# A nanobody against a DUF2218 protein, side chain by side chain

The starting design was a nanobody (VHH) that could not be placed with any certainty on its target, a DUF2218 domain-containing protein from Streptosporangiaceae. All structures here were computed rather than measured, as was every verdict on whether a change strengthened, weakened or maintained binding.

Target sequence: MESIATVATDRPERYLKQLCSHLGRKIQADYTETEGHLTFDMGRGVVSAGEGVLTMRAIADDAESLAIVEDIIGRHLEGFGQRDNLKVIWQFVPTL

Starting design: QLQLVESGGGLVQAGGSMRLSCAASGSIEKDLMGWHRQAPGKQRELVAAIRGERTYYDDSVKGRFTISRDNTKNTVYLQMNSLKVEDTAVYYCARTIISGFDARYYWGQGTQVTVSS

The two are predicted to dock like this:
Amino acid sequence: MESIATVATDRPERYLKQLCSHLGRKIQADYTETEGHLTFDMGRGVVSAGEGVLTMRAIADDAESLAIVEDIIGRHLEGFGQRDNLKVIWQFVPTL
Amino acid sequence: QLQLVESGGGLVQAGGSMRLSCAASGSIEKDLMGWHRQAPGKQRELVAAIRGERTYYDDSVKGRFTISRDNTKNTVYLQMNSLKVEDTAVYYCARTIISGFDARYYWGQGTQVTVSS
């Protein structure tokens, strides 16, 4: 089960680093300037920096775990991005 | 102990409708609220969940069930339409409070829903 959120920003690499380094104090975070992998007890997150965009994926085995991963990632990014009015909106990725 | 109180269950004929309510103590505005169900001899399963404006539905109930919330009453609802015998179960309200990187799970006592043919 997977959700994706696409966040427009002129500083996607900065937010990626801020998010991954902060969460990495509590969870396993492995990241470069353009891609980060976050490992939670109930799921995983993948964060990718592109041109003018930060793309985030939440991945879990069930919908309740997925919602928790979405909340942790989204809430922290929105907190860091208050001055930029960042809004995180998750959309389900269809299951094939 | 009793943060969550379910109500609205009972007996209904197949094809009928029923609305479950779950009243919580304290604000639920930021919480993940959900309905689970457990049929006899089966595992408890998530039916629907809501956080903010985002909702989730199990495939077996999509188009028939609607989860909603009233933040002024700290109450979450499950509107169940086009009920089937297979929907017969004890329905539990669930509240997930996320703090930092931990989640705490709270459950109601459950309400029986029985769908007769």

Residues are numbered sequentially along each chain, without an antibody numbering scheme.

## CDR3 and the target's helices

The first design combined p.Phe101Leu and p.Tyr105Thr in the binder's CDR3 loop, and it scored above the start. The nanobody now had a defined position, with Leu101 against target Lys26 and Ile72 and Thr105 grazing target Glu64. Smaller side chains may have fitted more easily than the aromatic rings, though neither change was tested alone. Both were carried forward.

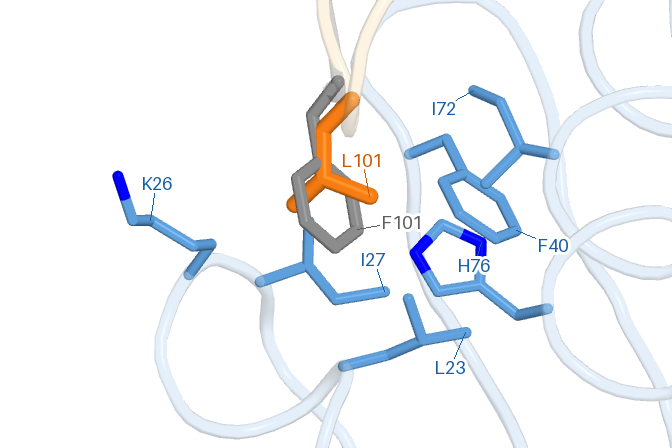
The p.Phe101Leu change near target Lys26 and Ile72, with the old side chain in gray, the new one in orange and target residues in blue. Only one of the repeated predictions is pictured each time, with dashes for its possible hydrogen bonds; some don't hold up in repeat predictions, and the text doesn't count them.

Adding p.Ala103Pro in CDR3 was computed to be highly favorable, and it was kept. Alanine had met only target Ile68, whereas proline also reached Met42, and binder Ile98 settled against target Ile72. The ring probably offered these nonpolar residues more surface and may also have steadied the loop.

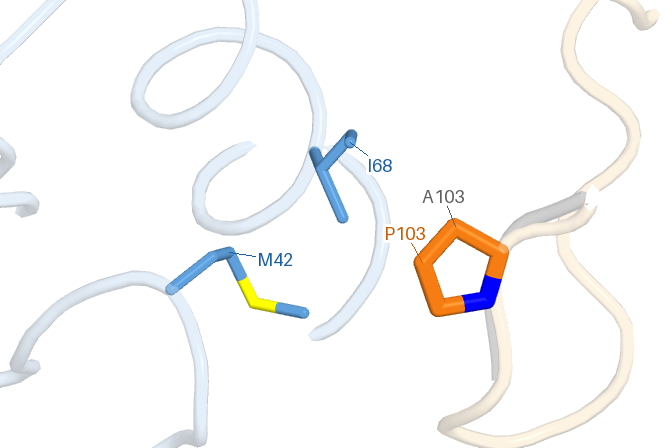
The p.Ala103Pro change beside target Met42 and Ile68.

## CDR2 and CDR3 along the target's Glu64 to Ile72 stretch

With p.Arg51Asn in CDR2 and p.Gly100Asp and p.Thr105Gly in CDR3, the next design scored below the best design so far. Binder Arg51 had formed salt bridges with target Glu70 and Asp71, while asparagine managed only a hydrogen bond to Asp71. Binder Asp100 brushed target Lys26, and Gly105 had no lasting contact. Losing a positive charge beside an acidic patch was a plausible cause, though not an isolated one.

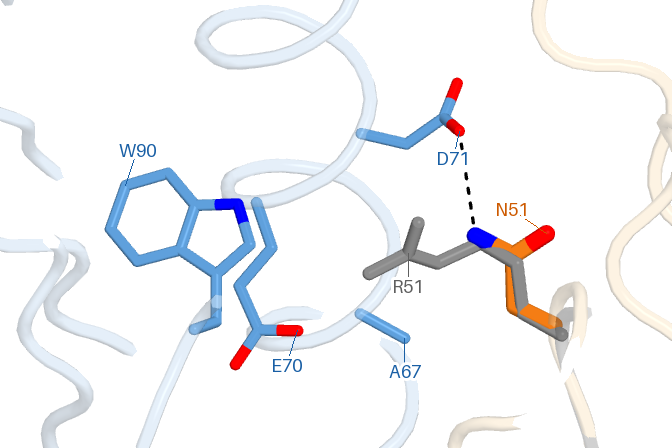
The p.Arg51Asn change facing target Glu70 and Asp71.

The CDR3 changes p.Thr96Ile, p.Ser99Asp and p.Leu101Val together outperformed the best design so far in silico and were carried forward. Binder Ile96 rested on target Glu64 and Ile68, where threonine had only skimmed Glu64. Binder Val101 kept leucine's contacts with target Lys26 and Ile72 and added Ile27, while Asp99, like the serine before it, had no steady partner. The binder's framework His36 also gained a hydrogen bond to target Glu64. No single change could take the credit.

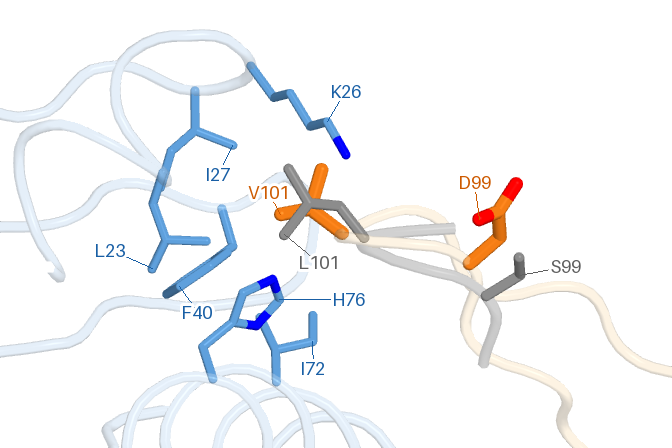
The p.Leu101Val and p.Ser99Asp changes, with target Lys26, Ile27 and Ile72.

In CDR2, p.Arg54Gly was computed to be strongly unfavorable. Arginine had made a salt bridge with target Glu70, lain against Trp90 and Phe92, and hydrogen-bonded to Ser3 and the Trp90 backbone. Glycine did none of this, and binder Tyr56 also lost its hold on target Ala67 and Glu70. The long side chain therefore seemed to support its neighbor as well as engage the target.

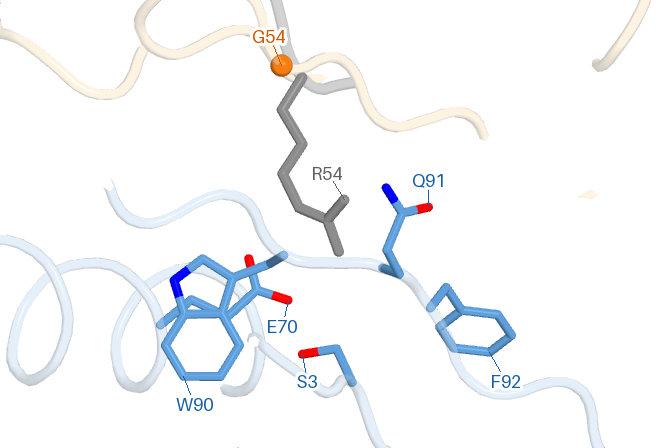
The p.Arg54Gly change among target Ser3, Glu70, Trp90 and Phe92.

A design carrying p.Ile96Arg in CDR3 underperformed in silico. Arginine preserved the contacts with target Glu64 and Ile68 and added a salt bridge to Glu64, while the backbone of binder Lys30 gained a hydrogen bond to target Arg75. These contacts did not explain the decline, a reminder that an extra salt bridge need not improve a design.

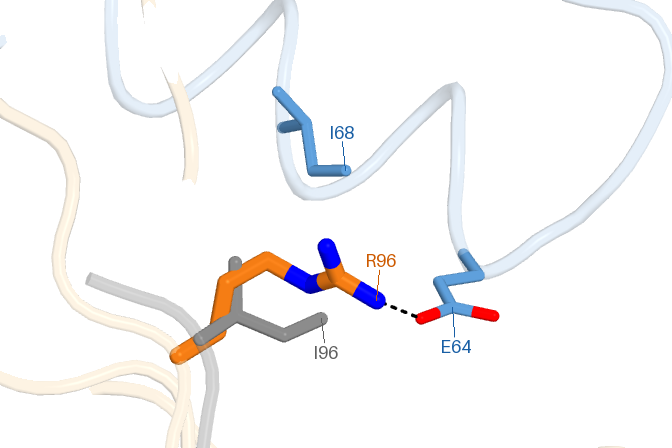
The p.Ile96Arg change next to target Glu64 and Ile68.

The CDR3 change p.Val101Gln scored far below the best design so far. Glutamine still touched target Ile72, but it exchanged valine's contacts with target Lys26 and Ile27 for Leu23. A polar amide was probably a poor match for this largely hydrocarbon surface.

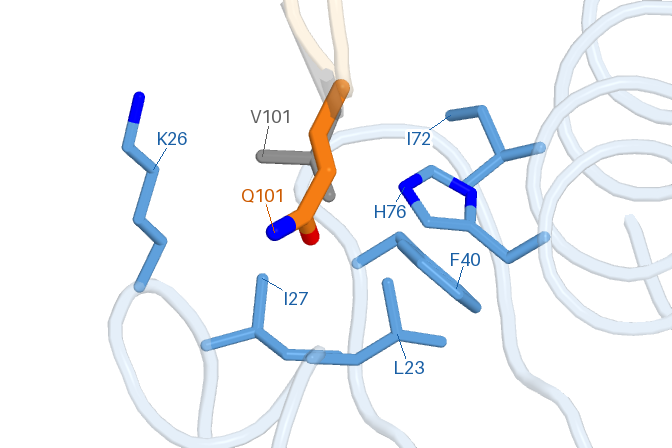
The p.Val101Gln change amid target Leu23, Lys26, Ile27 and Ile72.

## CDR1 and its neighboring loops

Combining p.Lys30Arg and p.Leu32Phe in CDR1 with p.Ile96Leu in CDR3 was computed to be very unfavorable. Binder Arg30 made a backbone hydrogen bond to target Arg75 but brought like charges close together. Binder Phe32 met target Ala67 as leucine had, and Leu96 kept target Ile68 but lost Glu64. The framework suffered too, as His36 lost its bond to target Glu64 and Leu46 left target Ala63 and Glu64. Repulsion and altered packing could both have contributed.

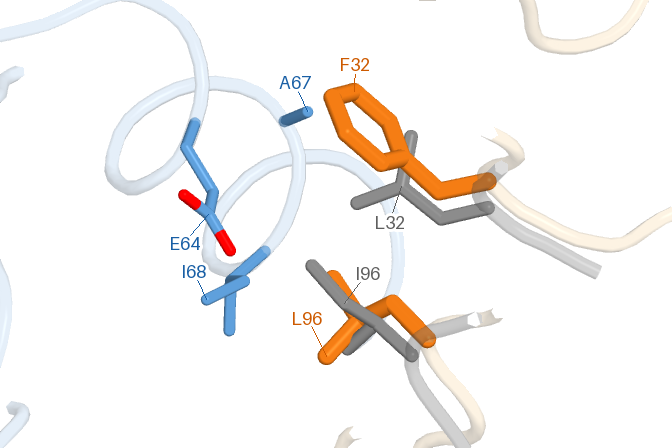
The p.Leu32Phe and p.Ile96Leu changes opposite target Glu64, Ala67 and Ile68.

The design with p.Lys30Gln in CDR1 and p.Arg54His and p.Tyr56Leu in CDR2 underperformed by a wide margin in silico. Binder Gln30 bonded through its backbone to target Arg75, but His54 retained only a faint touch on target Trp90. Binder Leu56 lay on target Ala63, Leu66 and Ala67, without tyrosine's links to Glu70 and Phe92. Binder Arg51 lost its salt bridge to target Glu70 as well, which suggested that leaving this acid without its partners was costly.

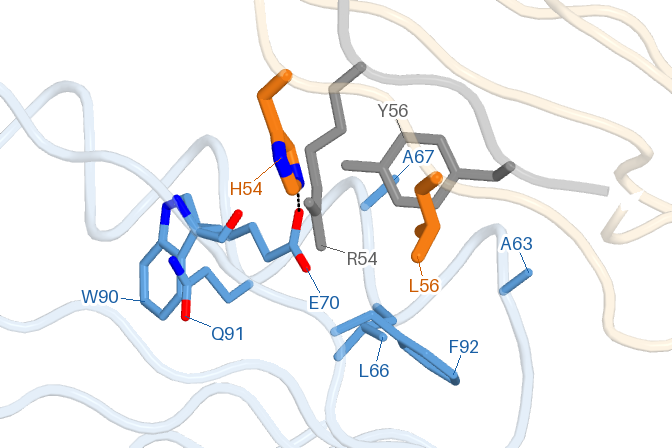
The p.Arg54His and p.Tyr56Leu changes near target Ala67, Glu70, Trp90 and Phe92.

On its own, p.Arg54Leu scored below the best design so far. Leucine only grazed target Glu70 and Trp90, and binder Tyr56 no longer pressed against target Glu70 and Phe92. A nonpolar side chain apparently could not replace arginine's reach, charge and hydrogen bonds.

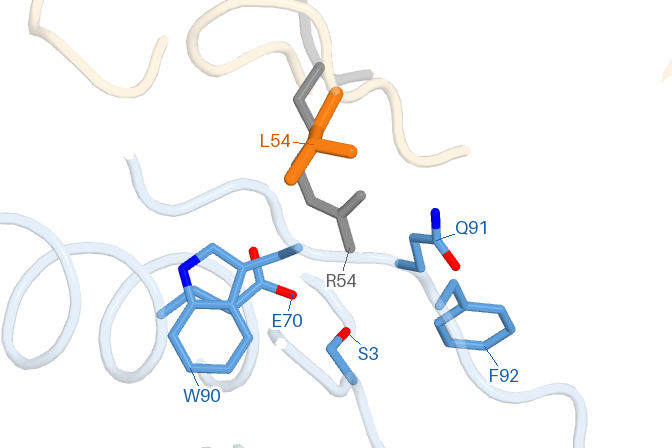
The p.Arg54Leu change with target Ser3, Glu70, Trp90 and Phe92.

The CDR3 change p.Gly100Asp, now made alone, was computed to be roughly neutral and was not kept. Glycine had lightly touched target Ile72 and His76, whereas aspartate hydrogen-bonded to target His22 and His76 and formed a salt bridge with Lys26. The cost of stripping water from the acid may have offset these gains. The result also pointed to the changes at binder positions 51 and 105 as likelier causes of the earlier combination's decline.

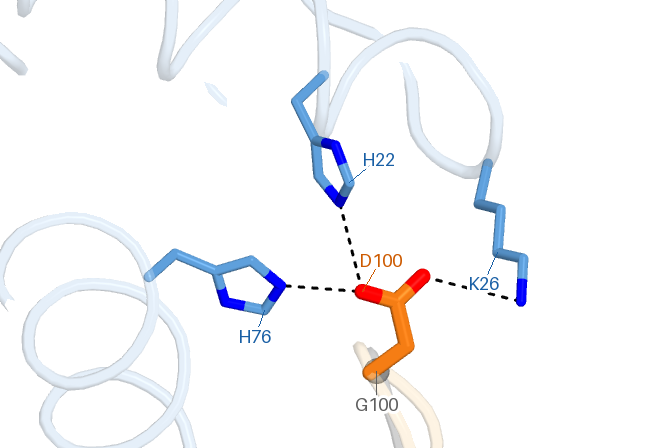
The p.Gly100Asp change beside target His22, Lys26 and His76.

## Around target Ala67 and Ile68

A design with p.Leu32Ile in CDR1 and p.Ile96Thr and p.Pro103Val in CDR3 scored above the best design so far and took its place. Binder Ile32 reached target Ile68 as well as Ala67. Binder Thr96 and Val103 both stayed on target Ile68, giving up Glu64 and Met42 respectively. Elsewhere, binder Arg51 settled against target Glu70, and Val101 parted from target Ile72. A better collective fit around the target's Ile68 may have outweighed the losses.

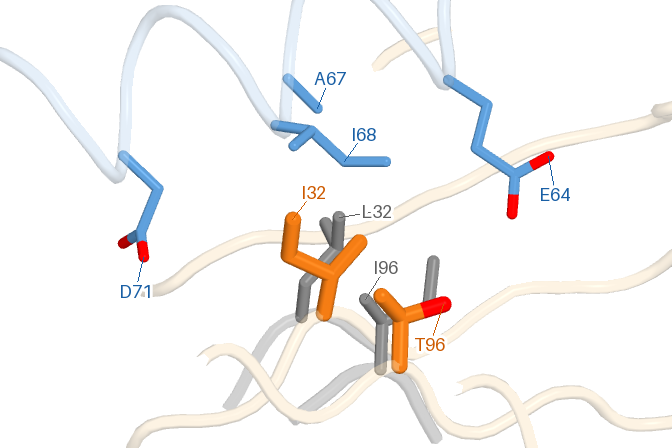
The p.Leu32Ile and p.Ile96Thr changes along target Glu64, Ala67, Ile68 and Asp71.

Reversing part of that set, with p.Ile32Leu and p.Thr96Ile, was computed to be unfavorable. Binder Ile96 regained target Glu64, but Leu32 lost target Ile68 and Arg51 sat less snugly against target Glu70. With Val103 unchanged, the comparison favored binder Ile32 and Thr96 as a pair, without separating their roles.

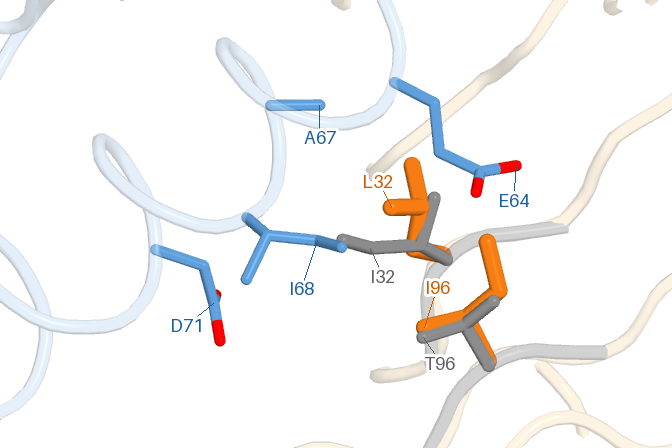
The p.Ile32Leu and p.Thr96Ile changes facing target Glu64, Ala67 and Ile68.

Together, p.Lys30Arg and p.Ile32Val in CDR1 and p.Val101Tyr in CDR3 greatly underperformed in silico. Binder Arg30 again placed a positive charge near target Arg75, and the shorter Val32 touched target Ala67 but not Ile68. Binder Tyr101 kept target Lys26 and lost Ile27, perhaps because its ring was too bulky for the space valine had occupied. Any of these could have mattered.

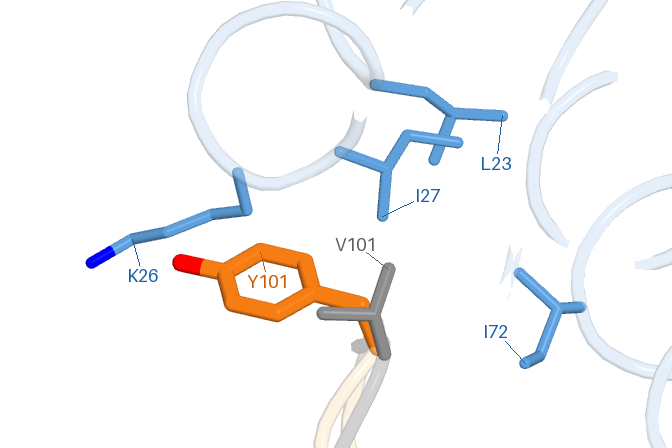
The p.Val101Tyr change among target Leu23, Lys26, Ile27 and Ile72.

## The target's Glu70, Asp71 and surrounding surface

Repeated on the updated best design so far, p.Arg54Leu was again computed to be unfavorable. Arginine's salt bridge and hydrogen bonds gave way to glancing contact with target Glu70 and Trp90. Binder Tyr56 lost target Phe92, and His36 lost its bond to target Glu64. The preference for arginine thus held in both backgrounds.

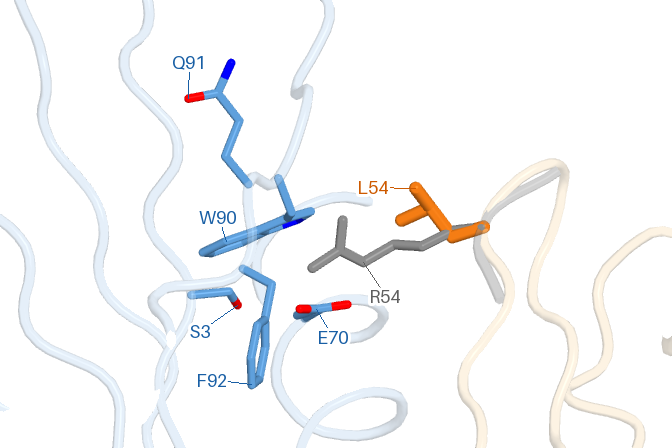
The p.Arg54Leu change near target Glu70, Trp90, Gln91 and Phe92.

Pairing p.Lys30Trp in CDR1 with p.Ile98Asn in CDR3 gave a design that scored far below the best design so far. Previously, the backbone of binder Lys30 had bonded to target Arg75, and Ile98 had nestled among target Ile68, Asp71 and Ile72. Afterward the nanobody could not be placed reliably, so no new contacts could be read. A polar residue in a mostly nonpolar seat was one possible cause, and tryptophan's bulk was another.

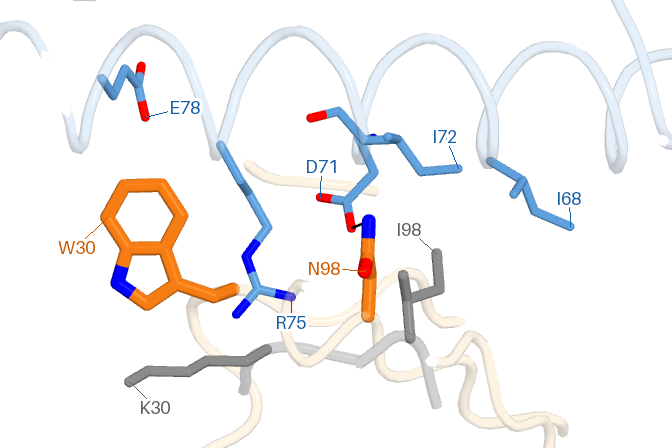
The p.Ile98Asn and p.Lys30Trp changes with target Ile68, Asp71, Ile72 and Arg75.

The CDR2 changes p.Arg51Asn, p.Arg54Leu and p.Tyr56Val were jointly computed to be highly unfavorable. Binder Asn51 hydrogen-bonded to target Asp71, Leu54 scarcely reached target Glu70, and Val56 retained only target Ala63. The loop's salt bridges and its contacts with target Trp90 and Phe92 were gone, which probably accounted for much of the drop.

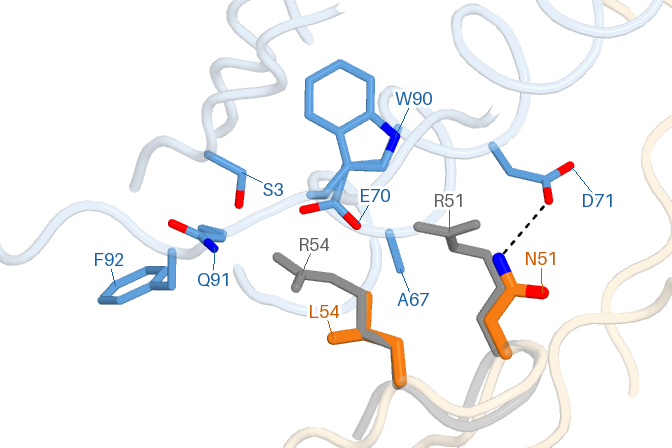
The p.Arg51Asn and p.Arg54Leu changes opposite target Glu70, Asp71, Trp90 and Phe92.

With p.Ile32Val in CDR1 and p.Thr55Ser and p.Tyr56Met in CDR2, the design underperformed in silico. Binder Val32 kept target Ala67 and Ile68 this time, and Ser55 brushed target Phe92 as threonine had. Binder Met56 covered target Ala63, Ala67 and Phe92 but lacked tyrosine's contact and hydrogen bond with Glu70. That was the most visible loss, although its effect was not isolated.

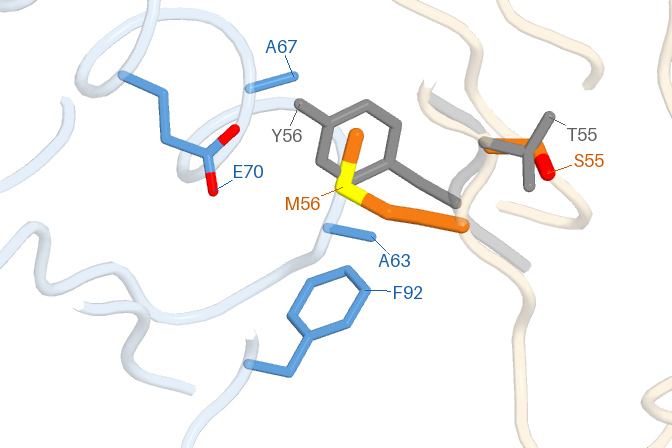
The p.Tyr56Met and p.Thr55Ser changes beside target Ala63, Ala67, Glu70 and Phe92.

A design with p.Ile32Leu in CDR1 and p.Asp102Asn in CDR3 scored about level with the best design so far and was not carried forward. Binder Leu32 lost target Ile68, and His36 lost its bond to target Glu64, while neither residue at binder position 102 engaged the target consistently. The contacts did not explain the tie, which cautioned against crediting Ile32 alone for the earlier gain.

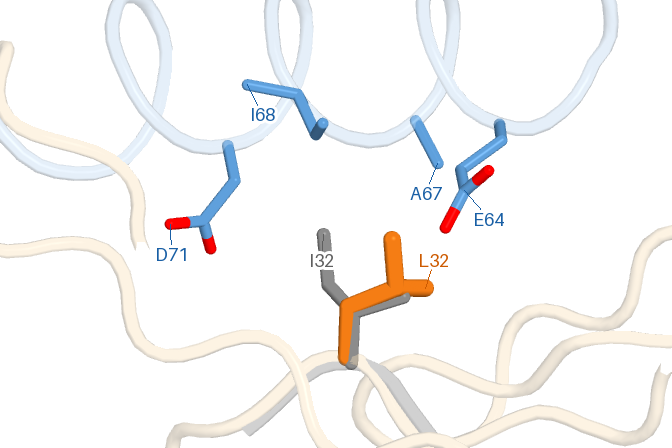
The p.Ile32Leu change next to target Ala67 and Ile68.

## The whole interface

The best design overall was the one produced by p.Leu32Ile, p.Ile96Thr and p.Pro103Val. It scored far above the start and had a confidently predicted interface. Its net changes were p.Leu32Ile, p.Ser99Asp, p.Phe101Val, p.Ala103Val and p.Tyr105Thr, since position 96 had returned to threonine.

Final design: QLQLVESGGGLVQAGGSMRLSCAASGSIEKDIMGWHRQAPGKQRELVAAIRGERTYYDDSVKGRFTISRDNTKNTVYLQMNSLKVEDTAVYYCARTIIDGVDVRTYWGQGTQVTVSS

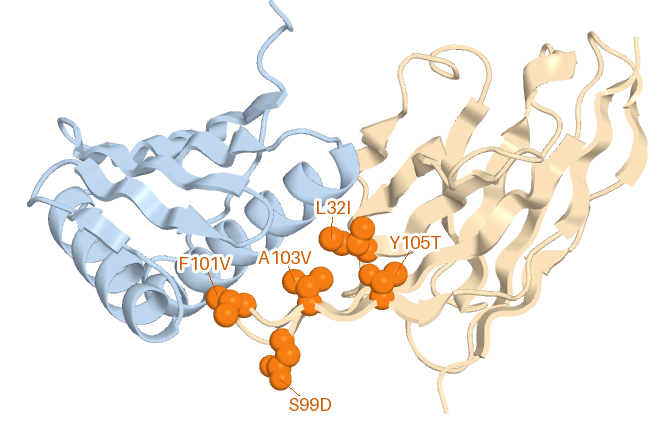
The final complex, with the target in pale blue, the binder in pale orange and side chains that differ from the start as orange spheres.

## What this target wants from a binder

The predictions favored long, positive side chains facing the target's acidic Glu70 and Asp71, supplied by binder Arg51 and Arg54. The case was firmest for Arg54, which was replaced in isolation and also reached target Ser3, Trp90 and Phe92. Binder Tyr56 added an aromatic surface and a hydrogen bond to target Glu70, while framework His36 and Leu46 met target Glu64.

Around target Ile68 and Ile72, the favored binder residues were compact and branched: Ile32, Thr96, Ile98 and Val103, although leucine at 32 was tolerated in one combination. Binder Val101 offered a similar shape to target Lys26 and Ile27.

The predictions argued against giving up the CDR2 arginines or tyrosine, and against glutamine at binder position 101 or arginine at 96. Less directly, because they were tested only in combinations, they disfavored aromatic rings at 101, asparagine at 98, and arginine or tryptophan at 30, near target Arg75. Added salt bridges at binder positions 96 and 100 brought no predicted gain in binding.